This site asks a binder to cover greasy side chains that lie close to charged ones. The target, UPF0122 protein FD40_GL000774 from Lactobacillaceae, offers a mostly helical surface where leucines and aromatic rings sit beside lysine, arginine and acidic residues. Burying the former is generally favorable, while shutting the latter away from water without a partner is costly.

Target sequence: MKIEKNERLTQLFGFYGILLTDIQQQYFSDYYFADLSLAEIAENSSVSRQAIFDNLKRTVKLLEDYEAKLKLAAHFTQIDEGLDVVLAKLEQHELESATTEVRKIKKIIEEN

Starting design, a 70-residue minibinder: MIAILELIRKYLKSPGNPEISREVFEALKSLDPEQKERLAAVLQDMLNDPDNNFDPDERERIEELIRALQ

This is the structural model for those sequences.
Amino acid sequence: MKIEKNERLTQLFGFYGILLTDIQQQYFSDYYFADLSLAEIAENSSVSRQAIFDNLKRTVKLLEDYEAKLKLAAHFTQIDEGLDVVLAKLEQHELESATTEVRKIKKIIEEN
Amino acid sequence: MIAILELIRKYLKSPGNPEISREVFEALKSLDPEQKERLAAVLQDMLNDPDNNFDPDERERIEELIRALQ
Repeated sequence: MKIEKNERLTQLFGFYGILLTDIQQQYFSDYYFADLSLAEIAENSSVSRQAIFDNLKRTVKLLEDYEAKLKLAAHFTQIDEGLDVVLAKLEQHELESATTEVRKIKKIIEEN
Repeated sequence: MIAILELIRKYLKSPGNPEISREVFEALKSLDPEQKERLAAVLQDMLNDPDNNFDPDERERIEELIRALQ
């Protein structure tokens, strides 16, 4: 039994982890941040490895479902990419265009 | 929206705290209609999820939040 680790999942947990149950948060943190194996988490929690696997798999689905509705990670990416555009335009001495891009970023922040 | 999610968690876990109640409902008022609709959908999904074992008080508070978002 194995669940893939990636930075996107930890980013989603940063946004939505507070919506998870205490047990879901604990198992996610044990696996993704403390790097405990499924067997170690199962032993510490006195449940089967399959129960830990099923819980983590469910937690990943919940994080993705919450992102589908709230899009906080997507909005963060839009802001980050917009800031890269602003920097490029400032380096090209295009002040009016850079200002326009800043206004777009501020609107994204205000609407989300 | 992250700050509002944190307030909601505090609201569900801290029954009878009027300061947290006031803060969460004031924060909901700051949302525009689309934000309200999306947040209400998330809260409804939490209520409908059989894996969440909300007690009756927690369920009532989630329902109050949903009503405030309408």

All structures and changes in binding described here are computational predictions, not experimental observations.

At the start, the binder's first helix lies against target F15, Y16, I18, L19 and L70, and its third helix against target L19, Y66, K69 and L70. Salt bridges reach target D22, R58 and K69. Each step makes replacements in the baseline, the best binder design so far.

## Step 1: Positions 35 and 49

Replacing Q with R at position 35 and D with E at position 49 gives a comparable predicted binder. In helix 3, R35 still hydrogen-bonds to target E111 and N112 and now rests against them. In the following loop, E49 keeps the salt bridge to target R58 and reaches target L62. Binder L5 and M46 lose contact with target I18 and Y66, respectively, perhaps offsetting these additions. The baseline stays.

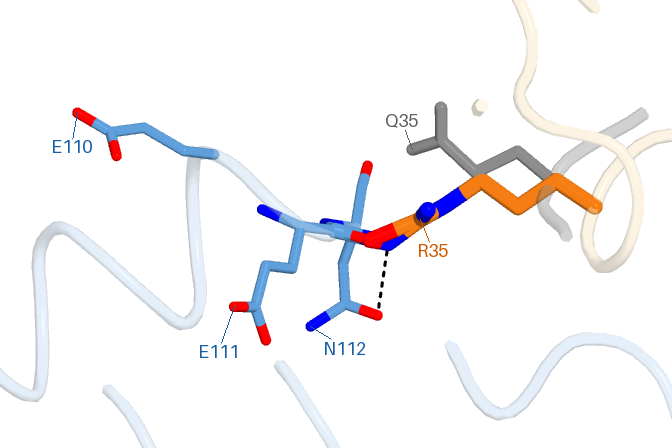
Q to R at position 35 near target E110, E111 and N112, with the old side chain gray, the new one orange and target residues blue. Only one of the repeated predictions is pictured each time, with dashes for its possible hydrogen bonds; a bond that most other predictions lack is treated as absent in the text.

## Step 2: Positions 5, 9 and 49

With L to F at position 5, R to Y at position 9 and D to N at position 49, the design is a far poorer predicted binder and is dropped. It has no reliable placement on the target. In the baseline, L5 nestles among target Y16, I18, L19 and L70, while binder R9 and D49 pair with target D22 and R58. Crowding by the phenyl ring and removal of those charges are both plausible causes.

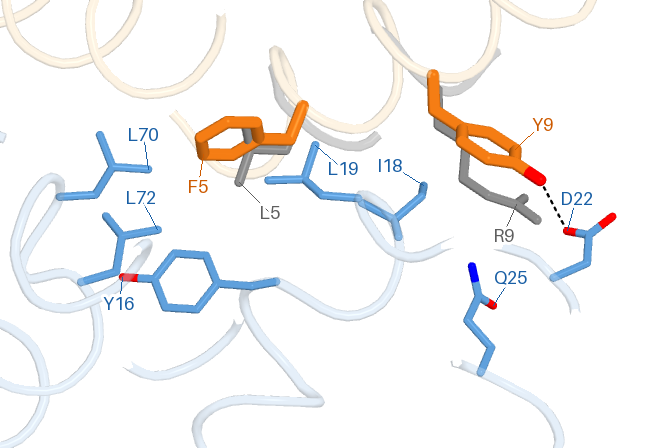
L to F at position 5 and R to Y at position 9, with target Y16, I18, L19, D22 and L70.

## Step 3: Positions 5 and 51

L to N at position 5 and D to S at position 51 make a much poorer predicted binder, which is not kept. No dependable pose emerges. Asparagine would bring a polar amide into the leucine's hydrophobic seat, and serine cannot reproduce the loop's salt bridge from D51 to target R58.

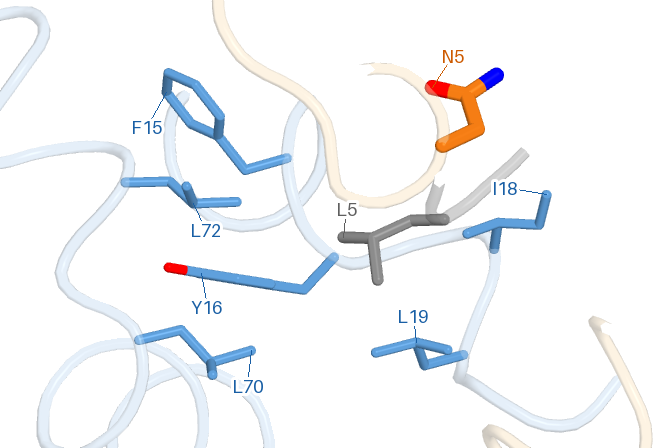
L to N at position 5, with target Y16, I18, L19 and L70.

## Step 4: Positions 5, 39 and 41

Combining L to E at position 5, L to G at position 39 and A to E at position 41 yields a far poorer predicted binder, so the baseline holds. The variant's contacts are uncertain. A carboxylate at position 5 would be costly to bury, and glycine may loosen helix 3, where L39 grazes target L70 and A41 meets target K69.

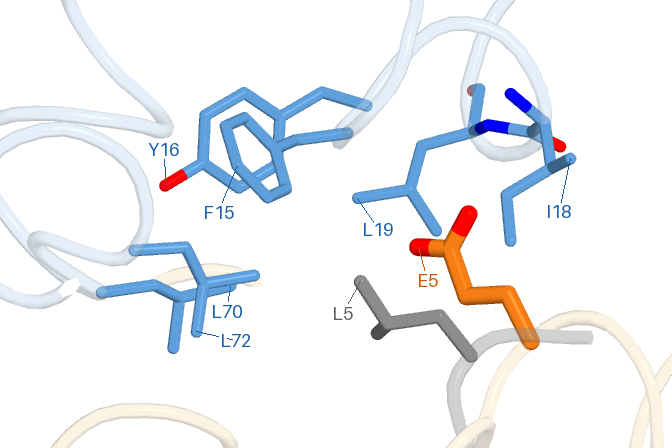
L to E at position 5, laid onto the baseline pose beside target Y16, I18, L19 and L70.

## Step 5: Positions 9 and 39

R to Y at position 9, together with L to P at position 39, produces a much poorer predicted binder. It cannot be placed with confidence and is set aside. Tyrosine lacks the charge that pairs with target D22, while proline removes a backbone hydrogen-bond donor inside helix 3 and may distort it. Either could account for the result.

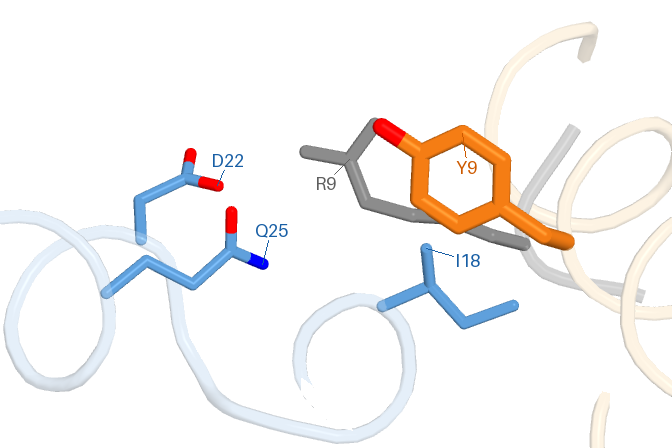
R to Y at position 9, with target I18, D22 and Q25.

## Step 6: Positions 35, 38 and 42

The variant with Q to T at position 35, R to Q at position 38 and V to H at position 42 is a far poorer predicted binder. Its pose is unresolved, and none of these helix 3 replacements is retained. Binder V42 normally fits against target Y66, K69 and L70, where a larger, more polar ring may sit badly. The shorter side chains at 35 and 38 might also fall short of target E111 and K69.

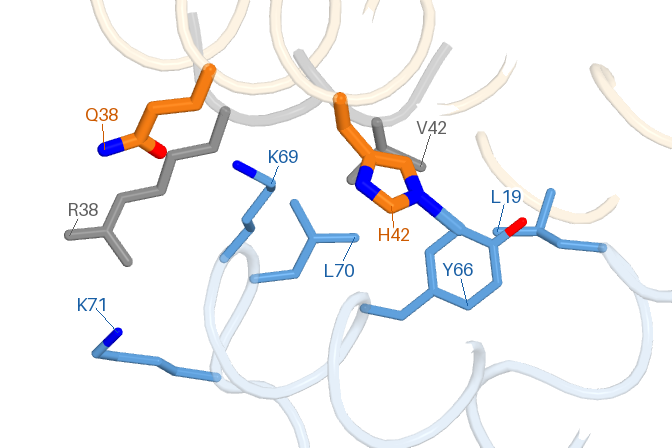
V to H at position 42 and R to Q at position 38, with target Y66, K69, L70 and K71.

## Step 7: Positions 2, 9 and 45

I to V at position 2, R to W at position 9 and D to A at position 45 leave a poorer predicted binder. V2 still meets target F15, and W9 target I18, but the salt bridge to target D22 is gone. A45 only brushes target K69, giving up an ion pair with little packing in return, and binder L5 slips off target I18. These losses probably share the blame, and the baseline is unchanged.

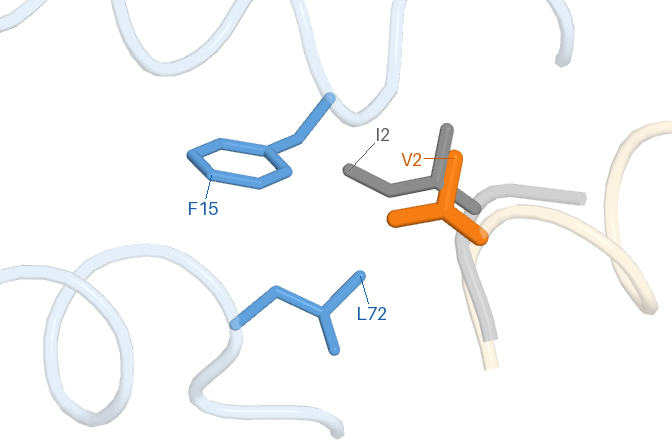
I to V at position 2, with target F15 and L72.

## Step 8: Positions 35 and 38

After Q to Y at position 35 and R to F at position 38, the design is a poorer predicted binder and is not adopted. Y35 gives up the hydrogen bonds to the backbone of target E111 and N112. F38 removes a positive charge near target K71 and leans on target L70 instead of K69. Binder I2 and N52 gain contact with target L72 and T21, but L5 leaves target I18 and L70, and R9 loses its bridge to target D22. The rings may shift how helix 1 sits.

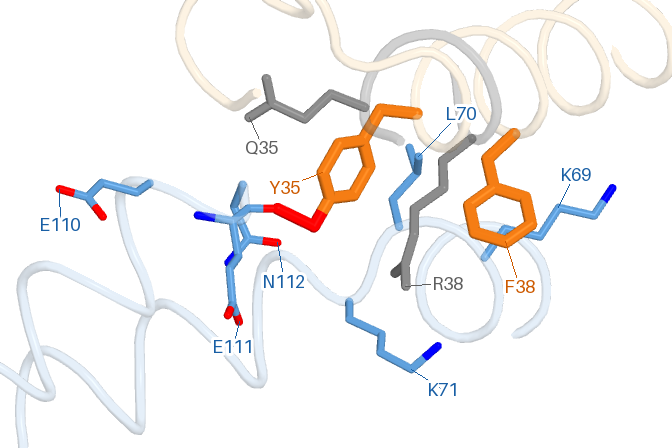
R to F at position 38 and Q to Y at position 35, with target K69, L70, K71, E111 and N112.

## Step 9: Positions 5, 9 and 35

L to V at position 5, R to Q at position 9 and Q to R at position 35 result in a much poorer predicted binder. It lacks a trustworthy pose and is discarded. Because R35 is tolerated in step 1, suspicion falls on helix 1: valine may underfill the leucine's seat, and glutamine cannot form an ion pair with target D22.

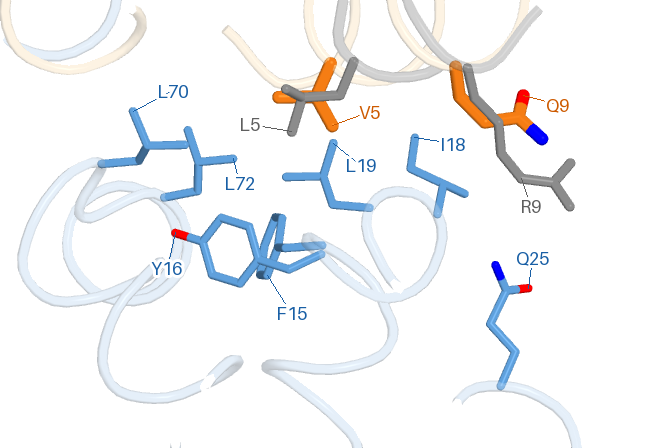
L to V at position 5 and R to Q at position 9, with target Y16, I18, L19, Q25 and L70.

## Step 10: Positions 32 and 60

D to S at position 32 and E to R at position 60 give a better predicted binder, which becomes the baseline. Neither position, in a loop and in helix 4 respectively, touches the target steadily before or after, so direct contacts do not explain the gain. A less negative overall charge or an effect on the binder's fold may contribute.

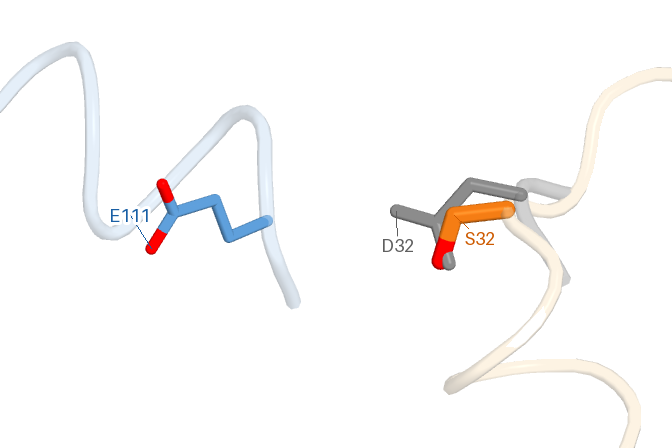
D to S at position 32, with target E111.

## Step 11: Positions 2, 38 and 42

Bringing together I to V at position 2, R to F at position 38 and V to R at position 42 makes a far poorer predicted binder. It finds no convincing pose and is dropped. V2 and F38 each appear earlier in designs that keep a pose, which casts suspicion on R42 without isolating it. A long, positive side chain seems ill suited to the valine's space beside target Y66, K69 and L70.

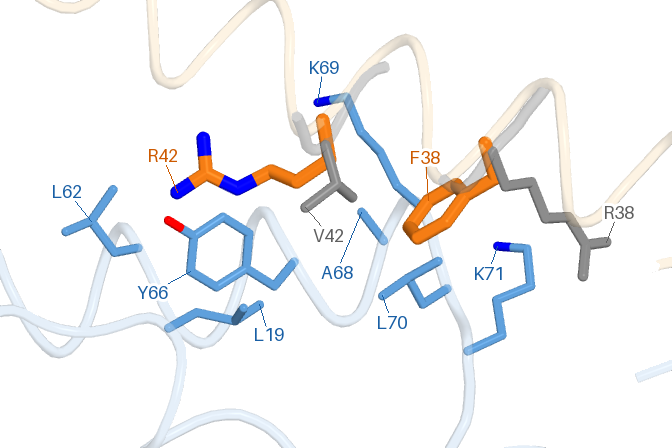
V to R at position 42 and R to F at position 38, laid onto the baseline pose near target Y66, K69 and L70.

## Step 12: Positions 5 and 39

With L to I at position 5 and L to V at position 39, the variant is a poorer predicted binder, and both leucines stay. I5 retains target Y16, L19 and L70 but misses I18, while V39 skims target L70 as before. Both new side chains branch close to the backbone and favor helices less than leucine, so shape may matter even when hydrophobic character is preserved.

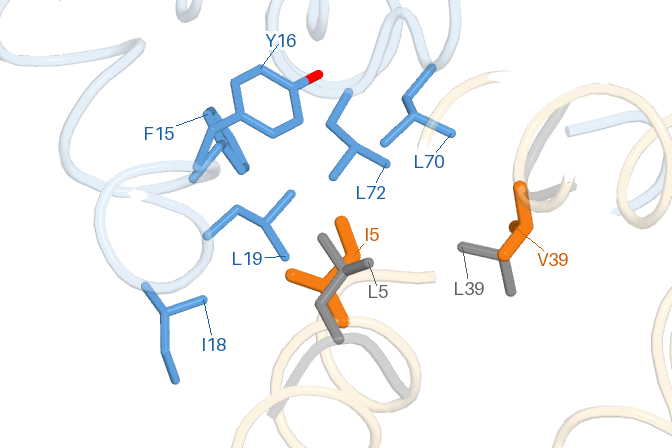
L to I at position 5 and L to V at position 39, with target Y16, I18, L19 and L70.

## Step 13: Positions 38 and 41

R to H at position 38 and A to F at position 41 make the design a much poorer predicted binder. Both new rings touch target K69, and H38 hydrogen-bonds to its backbone. However, binder D45 loses its salt bridge to that lysine, and L5 parts from target L70. Bulk around the lysine may disturb the wider fit. Neither replacement is kept.

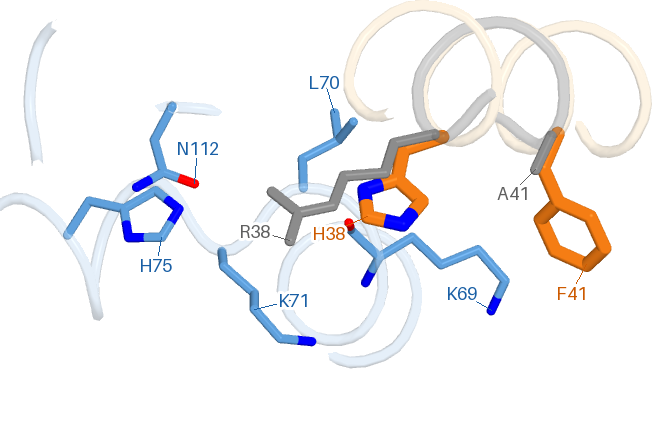
R to H at position 38 and A to F at position 41, with target K69, L70 and K71.

## Step 14: Positions 38 and 39

Pairing R to H at position 38 with L to D at position 39 gives a far poorer predicted binder, and the baseline stands. No pose is reliable. L39 has little contact with the target, so aspartate may act by upsetting the binder's own packing, although H38, shared with step 13, could also be responsible.

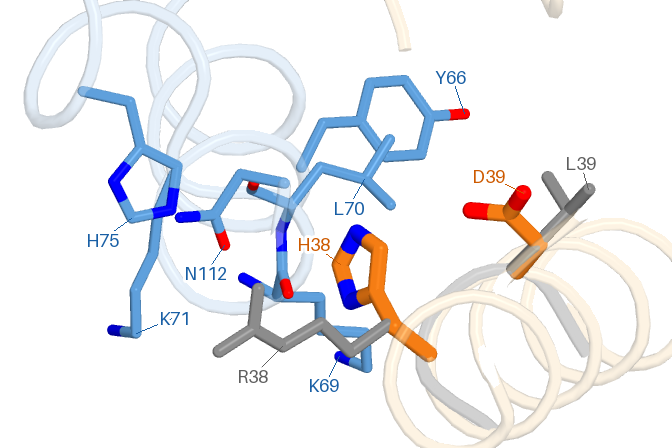
R to H at position 38 and L to D at position 39, laid onto the baseline pose near target Y66, K69 and L70.

## Step 15: Positions 1 and 2

M to N at position 1 and I to Y at position 2 leave a predicted binder about as good as the baseline, which is retained. N1 gives up methionine's contact with target L70 and only grazes target L72. Y2 stays against target F15 but loses L72. The binder's tip appears fairly accommodating.

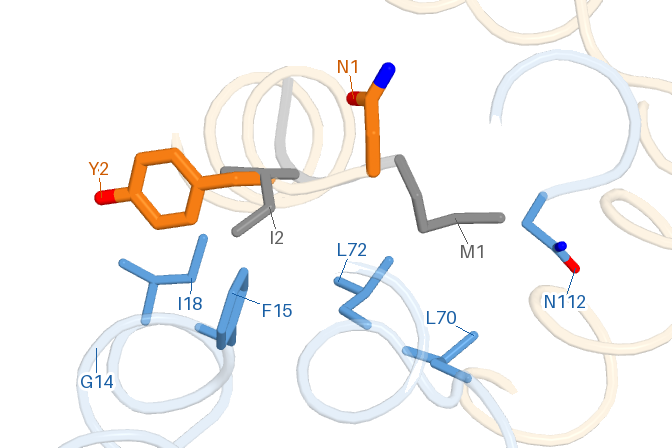
I to Y at position 2 and M to N at position 1, with target F15, L70 and L72.

## Step 16: Positions 2 and 42

The design carrying I to N at position 2 and V to I at position 42 is a much poorer predicted binder and is set aside. N2 scarcely reaches target F15 and L72. I42 keeps the valine's partners, but binder M46 loses target L19. Uncovering the target's phenylalanine, crowding by the added carbon at position 42, or both may explain the drop.

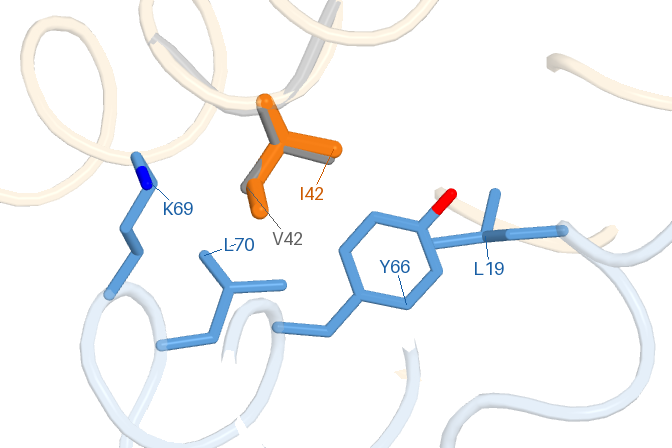
V to I at position 42, with target L19, Y66, K69 and L70.

## Step 17: Positions 1 and 15

M to N at position 1 and P to G at position 15 produce a better predicted binder, and both enter the baseline. N1 again only brushes target L72, and binder loop position 15 makes no steady target contact in either form. The contacts leave the gain unexplained; glycine might let the loop relax.

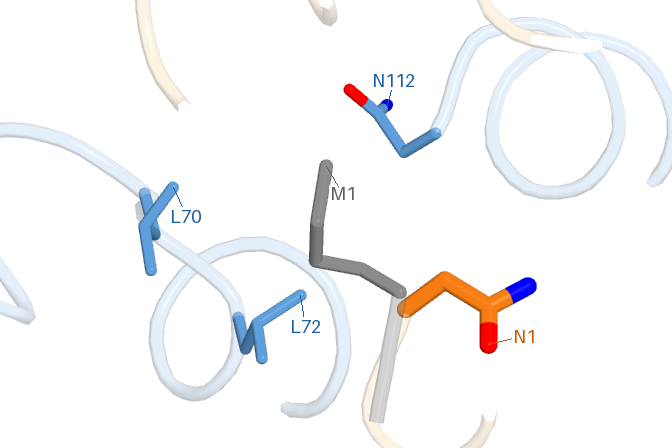
M to N at position 1, with target L70, L72 and N112.

## Step 18: Positions 45, 47 and 52

With D to I at position 45, L to R at position 47 and N to A at position 52, the design is a better predicted binder and the new baseline. In helix 3, I45 trades the salt bridge to target K69 for packing against target D65, Y66 and K69. R47 makes no lasting target contact, and A52, like the asparagine, merely skims target T21. Binder D49 gains a hydrogen bond to target Q24, while M46 leaves target Y66 and D51 loses its bridge to target R58. Nonpolar coverage by I45 may outweigh exposed ion pairs, but its contribution is not isolated.

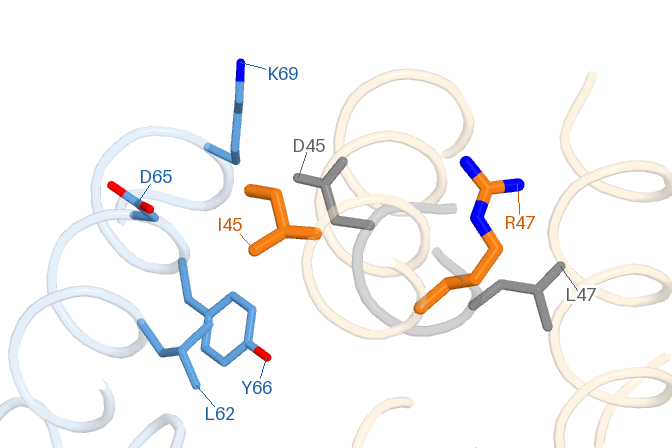
D to I at position 45 and L to R at position 47, with target L62, D65, Y66 and K69.

## Step 19: Positions 6, 39 and 49

E to L at position 6, L to F at position 39 and D to A at position 49 yield a far poorer predicted binder, which is not kept. L6 and F39 press more closely on target I18 and L70, binder D51 regains target R58, and binder F54 meets target T21. Yet A49, though still against target L62, loses the hydrogen bond to target Q24 and the salt bridge to R58, and binder R38 leaves target K69. The missing polar links, or strain from F39, may outweigh the added packing.

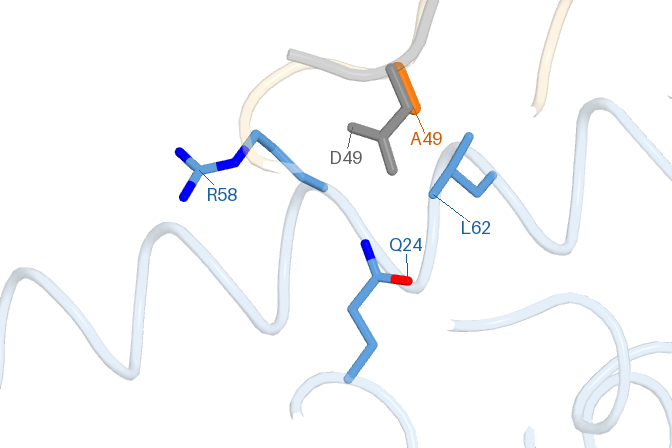
D to A at position 49, with target Q24, R58 and L62.

## The resulting design

The best design is the baseline from step 18, a far better predicted binder than the start, with a confidently modelled interface. It carries N1, G15, S32, I45, R47, A52 and R60.

Final sequence: NIAILELIRKYLKSGGNPEISREVFEALKSLSPEQKERLAAVLQIMRNDPDANFDPDERRRIEELIRALQ

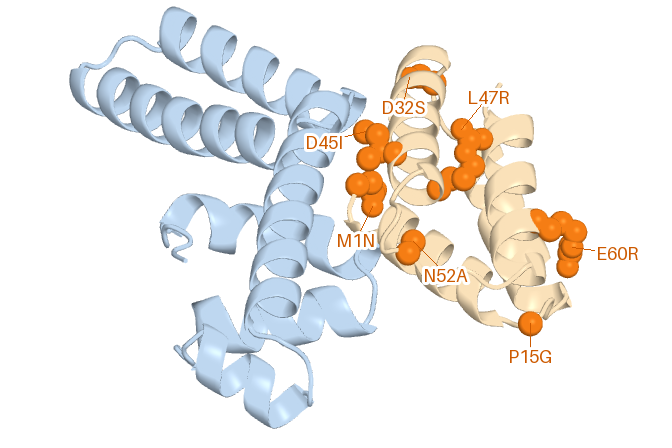
The whole final complex, with the target pale blue, the binder pale orange and side chains that differ from the start as orange spheres.

Since replacements come in groups, preferences at single positions are inferences. On binder helix 1, the predictions favor a nonpolar or aromatic residue at position 2 against target F15, leucine at 5 among target Y16, L19 and L70, and arginine at 9, which lies along target I18, hydrogen-bonds to the target's L20 backbone and pairs with its D22.

On helix 3, they favor glutamine or arginine at 35 for the backbone of target E111, arginine at 38 and alanine at 41 beside target K69, valine at 42 and isoleucine at 45 over target Y66 and K69, and methionine at 46 against target L19. An acidic residue at loop position 49 suits target R58, with aspartate also reaching target Q24.

The predictions disfavor polar or differently shaped residues at 5, large polar ones at 42, rings at 38, loss of charge at 9 or 49, and replacement of leucine 39, even though that residue hardly meets the target.